Engineer: The target is the lipocalin-like domain-containing protein from Coprobacter.

Target sequence: MIKKFLLLSTIILTLLFSGCNKDNENLIRGKWQLRHIDMPNNSQISTDSVFYSFQLNIFELATLVRGNDFSAEKANGIYSIKTDSIFMTITPSFMSTALKSPYYGWHTAEKNFAIKKLDHSALILSCNDTIYTFRKF

Starting binder: MKVELKFKGENDIVVIKVKNYVFYITRKSIKFYDKDDKDGNEWSLEIDDLEEAQKVVEKAIEQIL

Co-folded model of the target and the binder:
């Protein structure tokens, strides 16, 4: 009895942890609005015009351009998720756009994030102690 | 599944349909959408290498299937 209960509890716990990686692949899909960036020096940048979108290993960064309601500056590339990390590479032709950052903190074509939180409504990413907070759009 | 992309003209478009996804592929881009997405979201990737494009499409299709 105790031996079967411990085995069942172990299986349930293992499934929950294993599901985190596949859940991250499913949960990240869609469009996320960047709300604020918290830097290690306690400064914060707030925004509502920057979006990260993910689907089928392709991502898009979009920044809405003020004064043109339906216009956005865009960059795209390829992403992968392993465990609790996202590895993102912007297509080289978009580097000048990415480096001029309304996308905050992109200094090269590659950016790697730790996933601090990901559920159906919230995404929190970390890179070099800088925290990026998104809401599901 | 292996995907072989062949273009005869500069402006040719290859259309691939897998389950609910539709891919539009040109020499310069991969675009796709989910027919079941009521918001009409579309994803796009610029490409400059046909072999790379084939690998990206193959990987995307594997995730769908």
């Amino acid at each position: 009895m105790i031996k079967k209960f411990l085995l069942l509890s172990t299986i349930i716990l293992t499934l929950l942890f294993s599901g985190c990686n596949k859940d991250n692949e499913n949960l990240i899909r869609g469009k996320w609005q960047l709300r604020h960036i918290d830097m290690p020096n306690n400064s914060q940048i707030s925004t509502d015009s920057v979006f990260y979108s993910f689907q089928l290993n392709i991502f898009e960064l979009a920044t809405l351009v003020r004064g043109n309601d339906f216009s956005a500056e865009k960059a795209n590339g390829i992403y992968s998720i392993k465990t609790d990390s996202i590895f993102m590479t912007i297509t080289p032709s978009f580097m000048s756009t990415a480096l001029k950052s309304p996308y905050y903190g992109w200094h090269t074509a590659e950016k790697n994030f730790a996933i601090k939180k990901l559920d159906h409504s919230a995404l929190i990413l970390s890179c070099n102690d800088t925290i990026y907070t998104f809401r599901k759009f | 599944m292996k995907v072989e992309l062949k273009f005869k003209g500069e402006n040719d478009i290859v259309v691939i349909k897998v389950k609910n996804y539709v891919f539009y592929i040109t020499r310069k881009s991969i675009k796709f959408y989910d027919k079941d997405d009521k918001d009409g979201n579309e994803w796009s990737l610029e490409i400059d290498d046909l072999e790379e494009a084939q690998k990206v499409v193959e990987k995307a299709i594997e995730q769908i299937l």

Every structure and binding effect discussed here is a computational prediction, not a measurement.

In round 1, does L45H give the target a stronger partner than the starting binder, our first parent?

Analyst: No, a weaker one is predicted. Binder Leu45, on strand 4, rests against the target's Ile58, Asn76, Gly77 and Ile78. With histidine, no reliable pose emerges, so it is only an inference that this partly greasy patch suits the more polar side chain poorly.

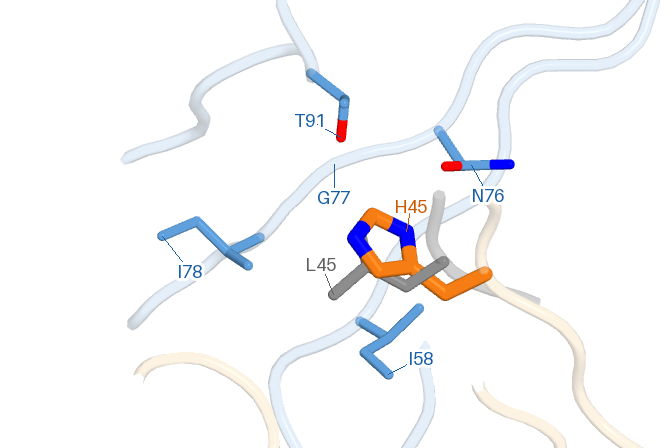
L45H near target Ile58, Asn76, Gly77, Ile78 and Thr91, with the old side chain gray, the new one orange and target residues blue. Each close-up shows one of several predicted models, with close polar atoms joined by dashes; only those that persist from model to model count as bonds in the text.

Engineer: Would L45Y make the binder better in round 2?

Analyst: Probably not; predicted binding looks unchanged, and Leu45 stays. Tyrosine may be tolerated, but the pose is too uncertain to say whether it takes over leucine's contacts.

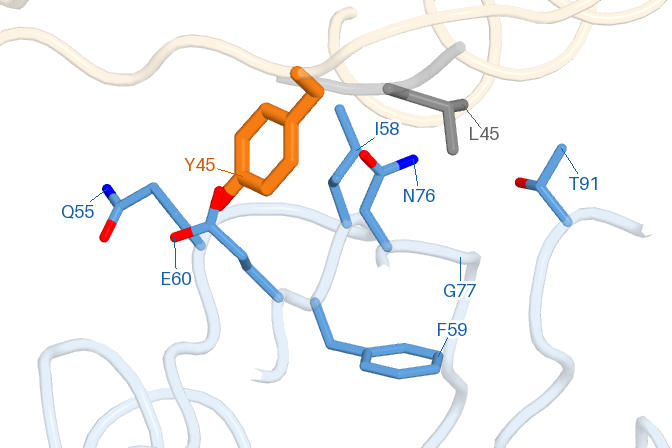
L45Y with target Gln55, Ile58, Glu60, Asn76 and Thr91.

Engineer: Give me a call on W43L in round 3: keep, cut, or indifferent?

Analyst: Keep; predicted binding improves, making this the new parent. On strand 4, leucine meets target Phe54 and Gln55 just as tryptophan does. Binder Tyr21 gains a hydrogen bond to target Arg29, and binder Phe23 reaches target Leu56. The smaller hydrophobic side chain may let its neighbors settle closer.

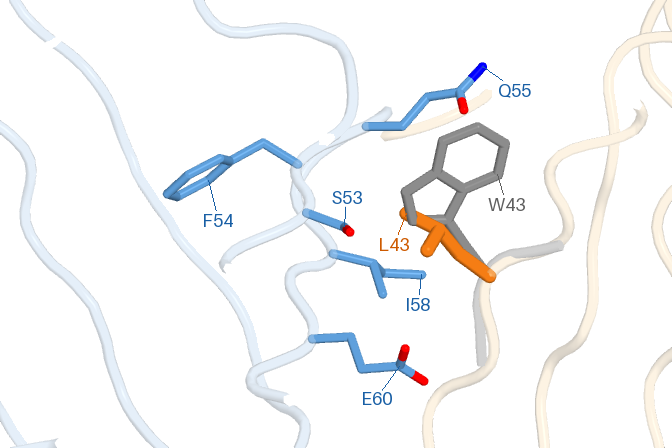
W43L with target Ser53, Phe54, Gln55, Ile58 and Glu60.

Engineer: For round 4, could you check whether L45F with I64V makes a stronger partner than the parent?

Analyst: It makes a weaker one in the prediction, so both are dropped. In the parent, Leu45 touches target Ile58, Asn76 and Gly77, while Ile64 on the binder's helix touches target Leu56. The variant cannot be placed reliably, and neither mutation can be blamed alone.

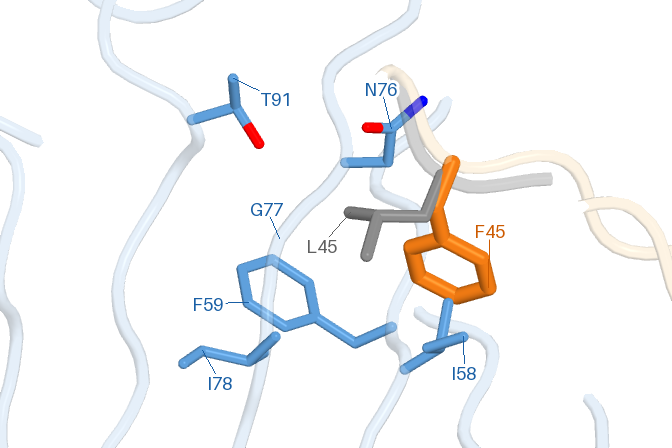
L45F laid onto the parent's pose, near target Ile58, Asn76, Gly77 and Ile78.

Engineer: Would L43D improve the binder in round 5?

Analyst: Probably not; predicted binding looks far worse. The parent's Leu43 lies against target Phe54 and Gln55, whereas aspartate yields no convincing pose. Burying a charge there would likely cost favorable interactions with water. Leucine stays.

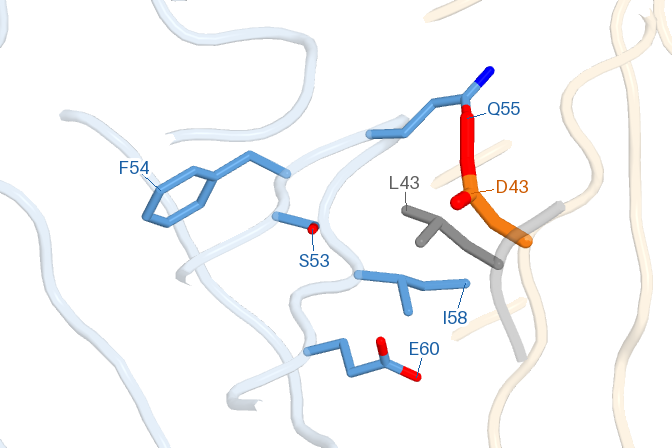
L43D with target Ser53, Phe54, Gln55, Ile58 and Glu60.

Engineer: Round 6 pairs N41F with E46S. Keep, cut, or indifferent?

Analyst: Keep both; modelled binding improves. Binder loop residue Asn41 has no stable contact, but phenylalanine lays its ring against target Gly30 and Gln55. On strand 4, Ser46 retains glutamate's contact with target Phe94 and backbone hydrogen bond to Asn76, losing the one to Thr91.

The pose shifts too. Among other changes, target Gln55 trades a hydrogen bond with binder Tyr21 for a backbone one with Phe32, and binder Ser44 loses its backbone bond to target Asn76. The newly covered surface may help, though neither mutation is isolated.

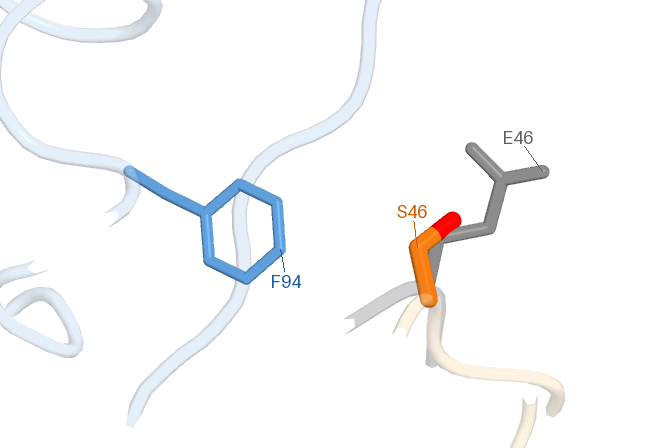
E46S beside target Phe94, with the old binder laid onto the new pose.

Engineer: Do G40K, I47L and A60M give the target a stronger partner in round 7?

Analyst: No, a weaker one is expected, and the parent stands. Binder loop positions 40 and 47 make no lasting contact before or after. On the helix, Met60 touches target Leu56 and Ile58, as alanine does. Nearby contacts rearrange, and binder Phe32 loses its backbone bond to target Gln55, but no single cause stands out.

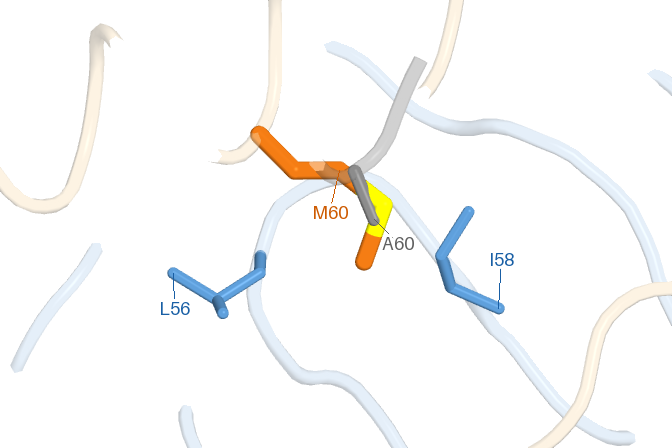
A60M with target Leu56 and Ile58.

Engineer: Would I30V with A60M make the binder better in round 8?

Analyst: Probably not; it looks worse in the prediction, so neither is kept. Position 30, on strand 3, has no steady hold on the target either way, and Met60 meets the same two residues. The pose moves, and binder Asp34 and Asp37 lose their salt bridges to target Arg29, which may outweigh the contacts gained along strand 4.

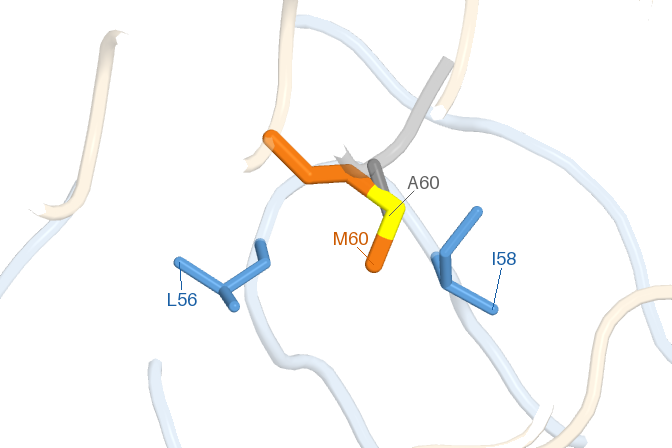
A60M beside target Leu56 and Ile58.

Engineer: What is your call on round 9, I47L with A60M?

Analyst: Cut; computed binding worsens. Neither residue finds a new partner. Binder Ser44 regains its backbone bond to target Asn76, but binder Phe32 loses its bond to target Gln55, and binder Asp48 leaves target Ser93 and Phe94.

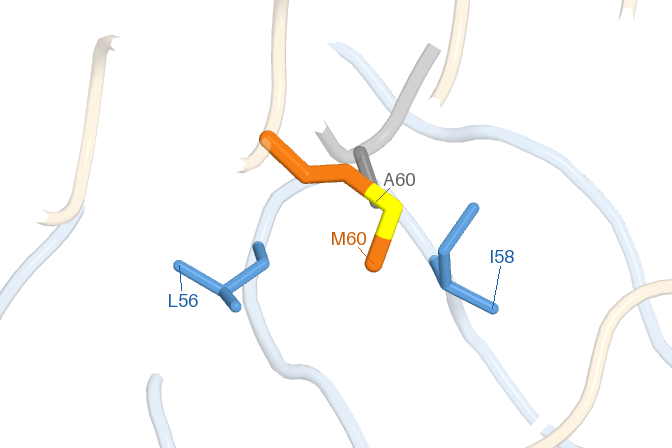
A60M next to target Leu56 and Ile58.

Engineer: In round 10, does I47L alone make a stronger partner than the parent?

Analyst: No, a weaker one is predicted, so Ile47 stays. Neither side chain steadily touches the target, yet binder Phe32 loses the same bond, and binder Asp48 and Glu52 lose contact with target Phe94 and Thr91, respectively. Moving the side chain's branch point may reshape the loop in this parent.

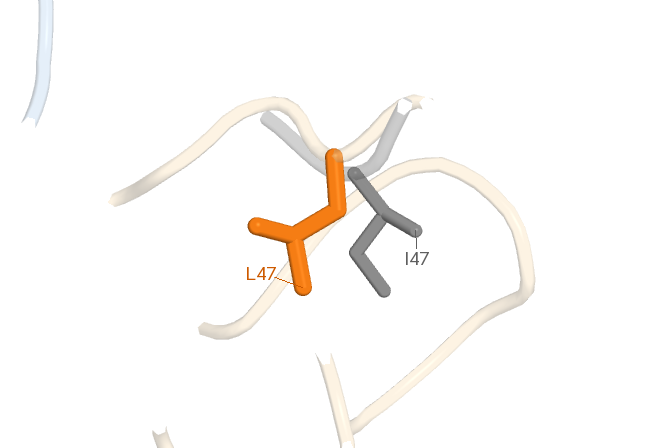
I47L with the old binder laid onto the new pose and no target residue close enough to draw.

Engineer: Would I16L with A60M improve things in round 11?

Analyst: Probably not; modelled binding looks worse, and both are dropped. Position 16, on strand 1, forms no stable contact in either version, while Met60 remains against target Leu56 and Ile58. The pose shifts with much the same gains and losses as in round 9, suggesting an indirect effect.

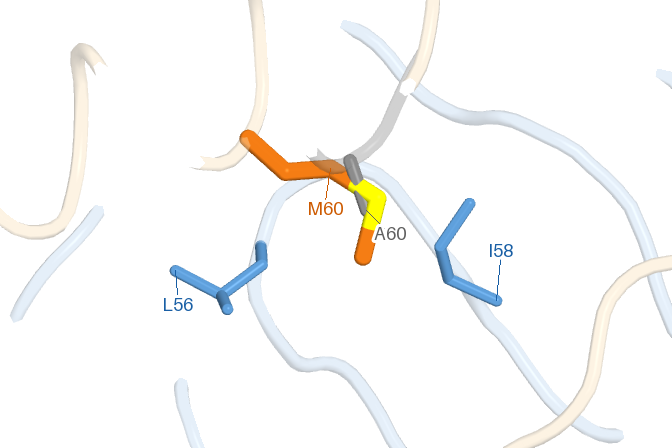
A60M alongside target Leu56 and Ile58.

Engineer: Give me a call on E52V with A60M in round 12: keep, cut, or indifferent?

Analyst: Keep both; predicted binding improves. On the binder's helix, Glu52 lies against target Thr91, Pro92 and Ser93, hydrogen bonding to the last. In the shifted pose, valine instead meets Ile12 on a target helix, a natural hydrophobic pairing. Met60 still touches target Leu56 and Ile58.

The other contact changes match round 9, which points toward the valine contact as the useful difference. Without E52V alone, though, the credit belongs to the pair.

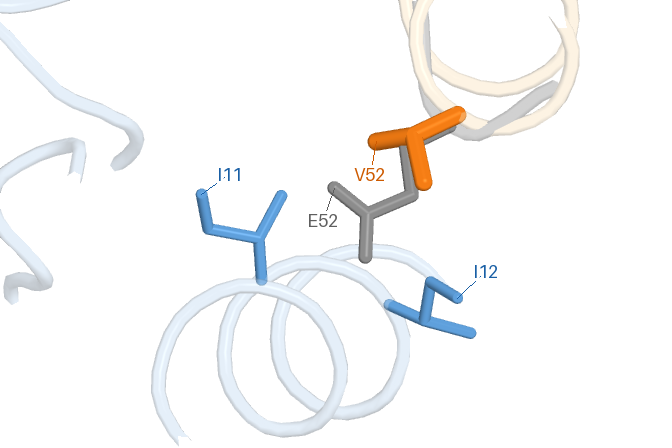
E52V near target Ile11 and Ile12, with the old binder laid onto the new pose.

Engineer: Could you check whether S44E, V52I and V56L give the target a stronger partner in round 13?

Analyst: They give a weaker one in the prediction, so the parent stands. Glu44 on strand 4 preserves serine's backbone bond to target Asn76. On the helix, Ile52 loses valine's contact with target Ile12. Binder Val56 rests on target Leu15 and Ile78, whereas leucine only grazes Ile58 and Ile78, and binder Lys59 also leaves Leu15. The larger side chains may fit poorly between the helices, though the mutations are not separated.

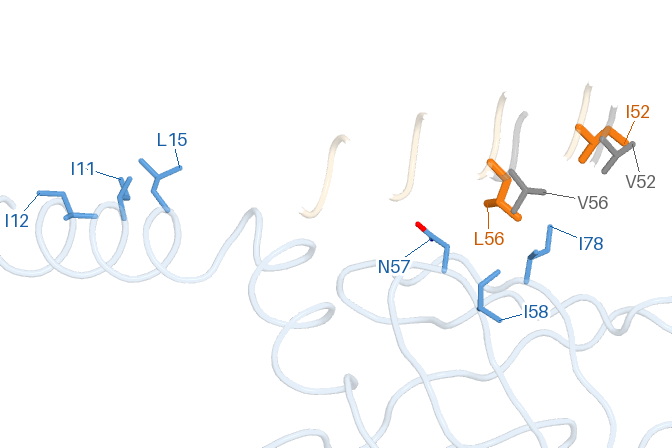
V56L and V52I with target Ile12, Leu15, Ile58 and Ile78.

Engineer: Would G40K, I47L and Q63M make the binder better in round 14?

Analyst: Probably, yes; predicted binding improves, and all three enter the parent. On the helix, Gln63 touches target Leu56 and hydrogen bonds to Asn57. Methionine gives up that bond but lies along target Glu25, Leu56 and Asn57. Binder Phe41 also gains target Ser53. Binder Lys40 has no steady contact, and Leu47 merely brushes target Leu8.

Credit cannot be divided, but a mutation that hurts alone in an earlier parent, I47L, now belongs to an improving set.

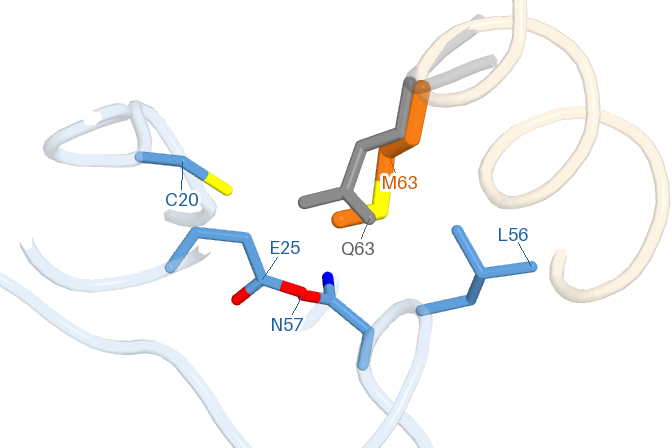
Q63M with target Cys20, Glu25, Leu56 and Asn57.

Engineer: Round 15 brings D36K and M63Q. Keep, cut, or indifferent?

Analyst: Keep both; computed binding improves. The restored Gln63 exchanges methionine's contacts for the hydrogen bond to target Asn57, and binder Phe41 adds a backbone bond to target Gln55. Binder loop position 36 has no stable contact with either charge. The charge reversal could act indirectly, so this does not establish that glutamine beats methionine.

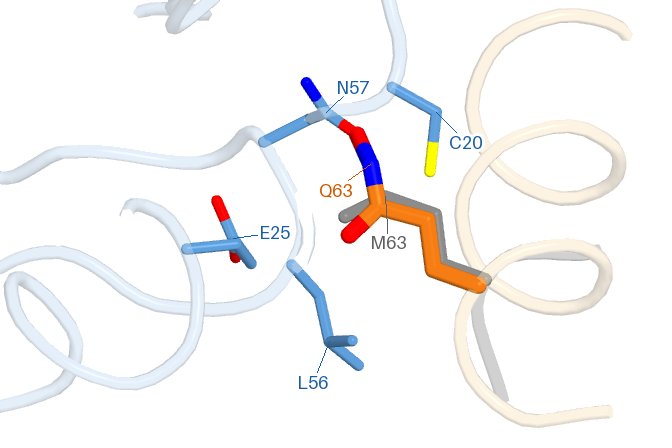
M63Q with target Cys20, Glu25, Leu56 and Asn57.

Engineer: Do Y21L, L45S and I64W make a stronger partner in round 16?

Analyst: No, a far weaker one is predicted, and none is kept. In the parent, Tyr21 on strand 2 touches target Gln55 and Leu56, and binder Ile64 also touches Leu56. Binder Leu45 spans target Ile58, Asn76, Gly77, Ile78 and Thr91. The variant has no trustworthy pose. Shrinking two interface side chains while enlarging a third plausibly spoils the fit.

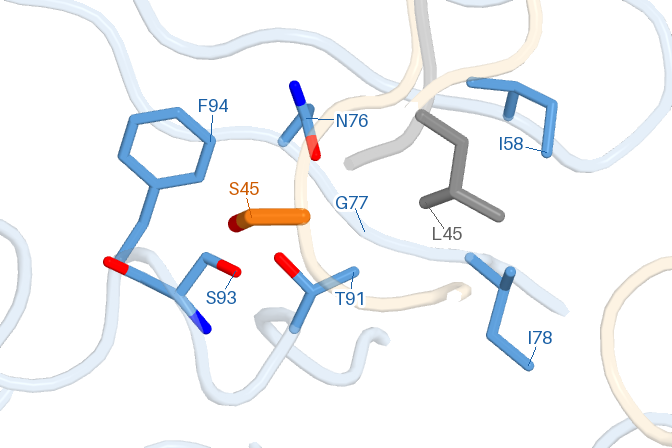
L45S laid onto the parent's pose, near target Ile58, Asn76, Gly77, Ile78 and Thr91.

Engineer: Would F41I, D49N and K59R improve the binder in round 17?

Analyst: Probably not; modelled binding looks far worse, so the parent stays. Binder Phe41 covers target Gly30, Ser53 and Gln55, but isoleucine reaches only Gly30 and loses the backbone bond to Gln55. Binder loop residue Asn49 loses aspartate's contact with target Leu8, while Arg59 on the helix keeps lysine's with target Leu15. Salt bridges from binder Asp37 and Asp48 to target Arg29 and Lys4 also disappear. Losing the broad ring is a plausible cause, but it is not isolated.

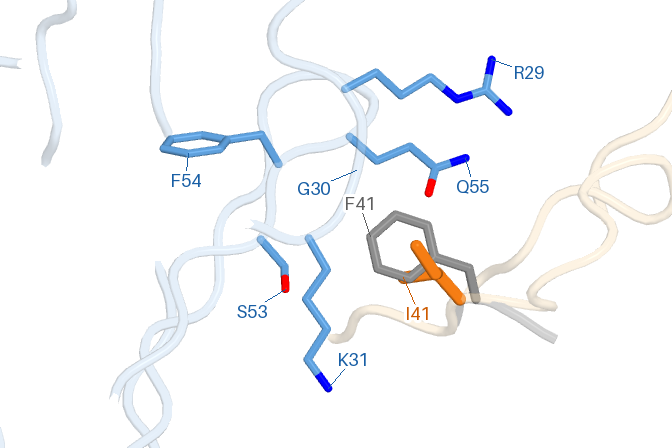
F41I with target Arg29, Gly30, Ser53 and Gln55.

Engineer: What is your call on L43W with S46A in round 18?

Analyst: Cut; predicted binding worsens sharply. Binder Leu43 now nestles among target Ser53, Phe54, Gln55 and Ile58. Binder Ser46 touches target Phe94, makes backbone bonds to Asn76 and Thr91, and adds a side-chain bond to Asn76. Tryptophan may crowd its site, and alanine lacks serine's hydroxyl, but without a dependable pose both explanations are tentative.

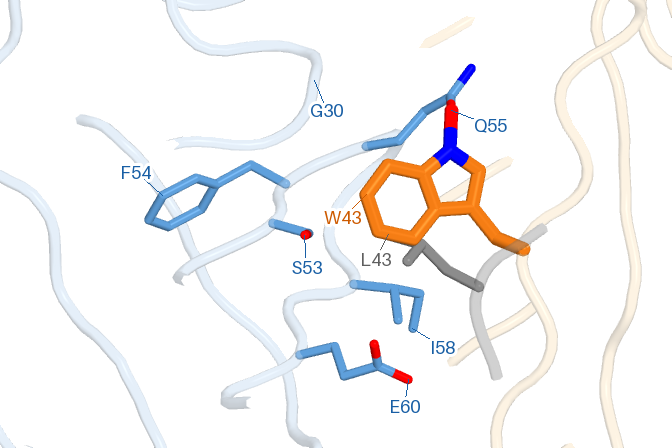
L43W with target Ser53, Phe54, Gln55 and Ile58.

Engineer: Does N20S give the target a stronger partner in round 19?

Analyst: No, an equivalent one is predicted, so Asn20 stays. Neither residue in this binder loop holds on to the target. Binder Gln63 gains a hydrogen bond to target Ser18 while binder Asp34 loses its salt bridge to target Arg29, and these changes may offset each other.

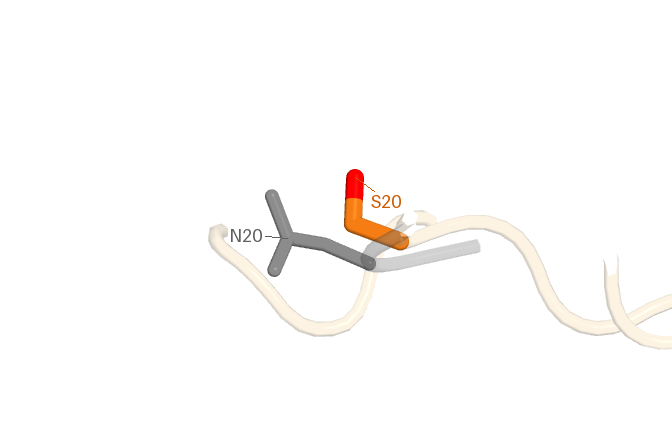
N20S, with no target residue close enough to draw.

Engineer: Which design comes out best overall?

Analyst: The one from round 15, carrying D36K, G40K, N41F, W43L, E46S, I47L, E52V and A60M. It is predicted to bind far better than the start, with a confidently modelled interface.

Final binder: MKVELKFKGENDIVVIKVKNYVFYITRKSIKFYDKKDKDKFELSLSLDDLEVAQKVVEKMIEQIL

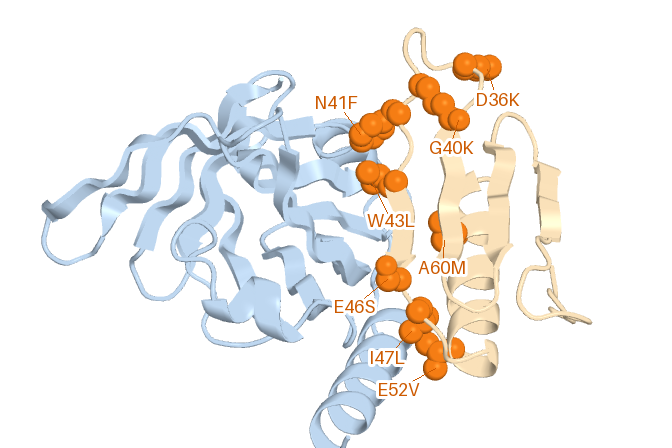
The whole final complex, with the target pale blue, the binder pale orange and side chains that differ from the start as orange spheres.

Engineer: So what does this target want from a binder?

Analyst: The predictions favor hydrophobic cover around target Gln55, Leu56 and Ile58. The binder supplies it with aromatic Tyr21, Phe32 and Phe41 and aliphatic Leu43, Leu45, Met60 and Ile64. Leucine at 43 has the clearest support, beating both tryptophan and aspartate in single mutations.

Beside that patch, the favored design uses Ser44 and Ser46 for backbone hydrogen bonds to target Asn76, and compact valines at 52 and 56 against target Ile12 and Leu15. Polar contacts complete it: binder Asp34 and Asp37 pair with target Arg29, binder Asp48 with target Lys4, and binder Gln63 with target Asn57.

On the binder, the predictions argue against aspartate or tryptophan at 43 and histidine at 45, where tyrosine brings no gain. Less firmly, because the mutations come in groups, they favor keeping leucine over serine or phenylalanine at 45, keeping the ring at 41 and the hydroxyl at 46, and avoiding bulkier replacements for the valines at 52 and 56.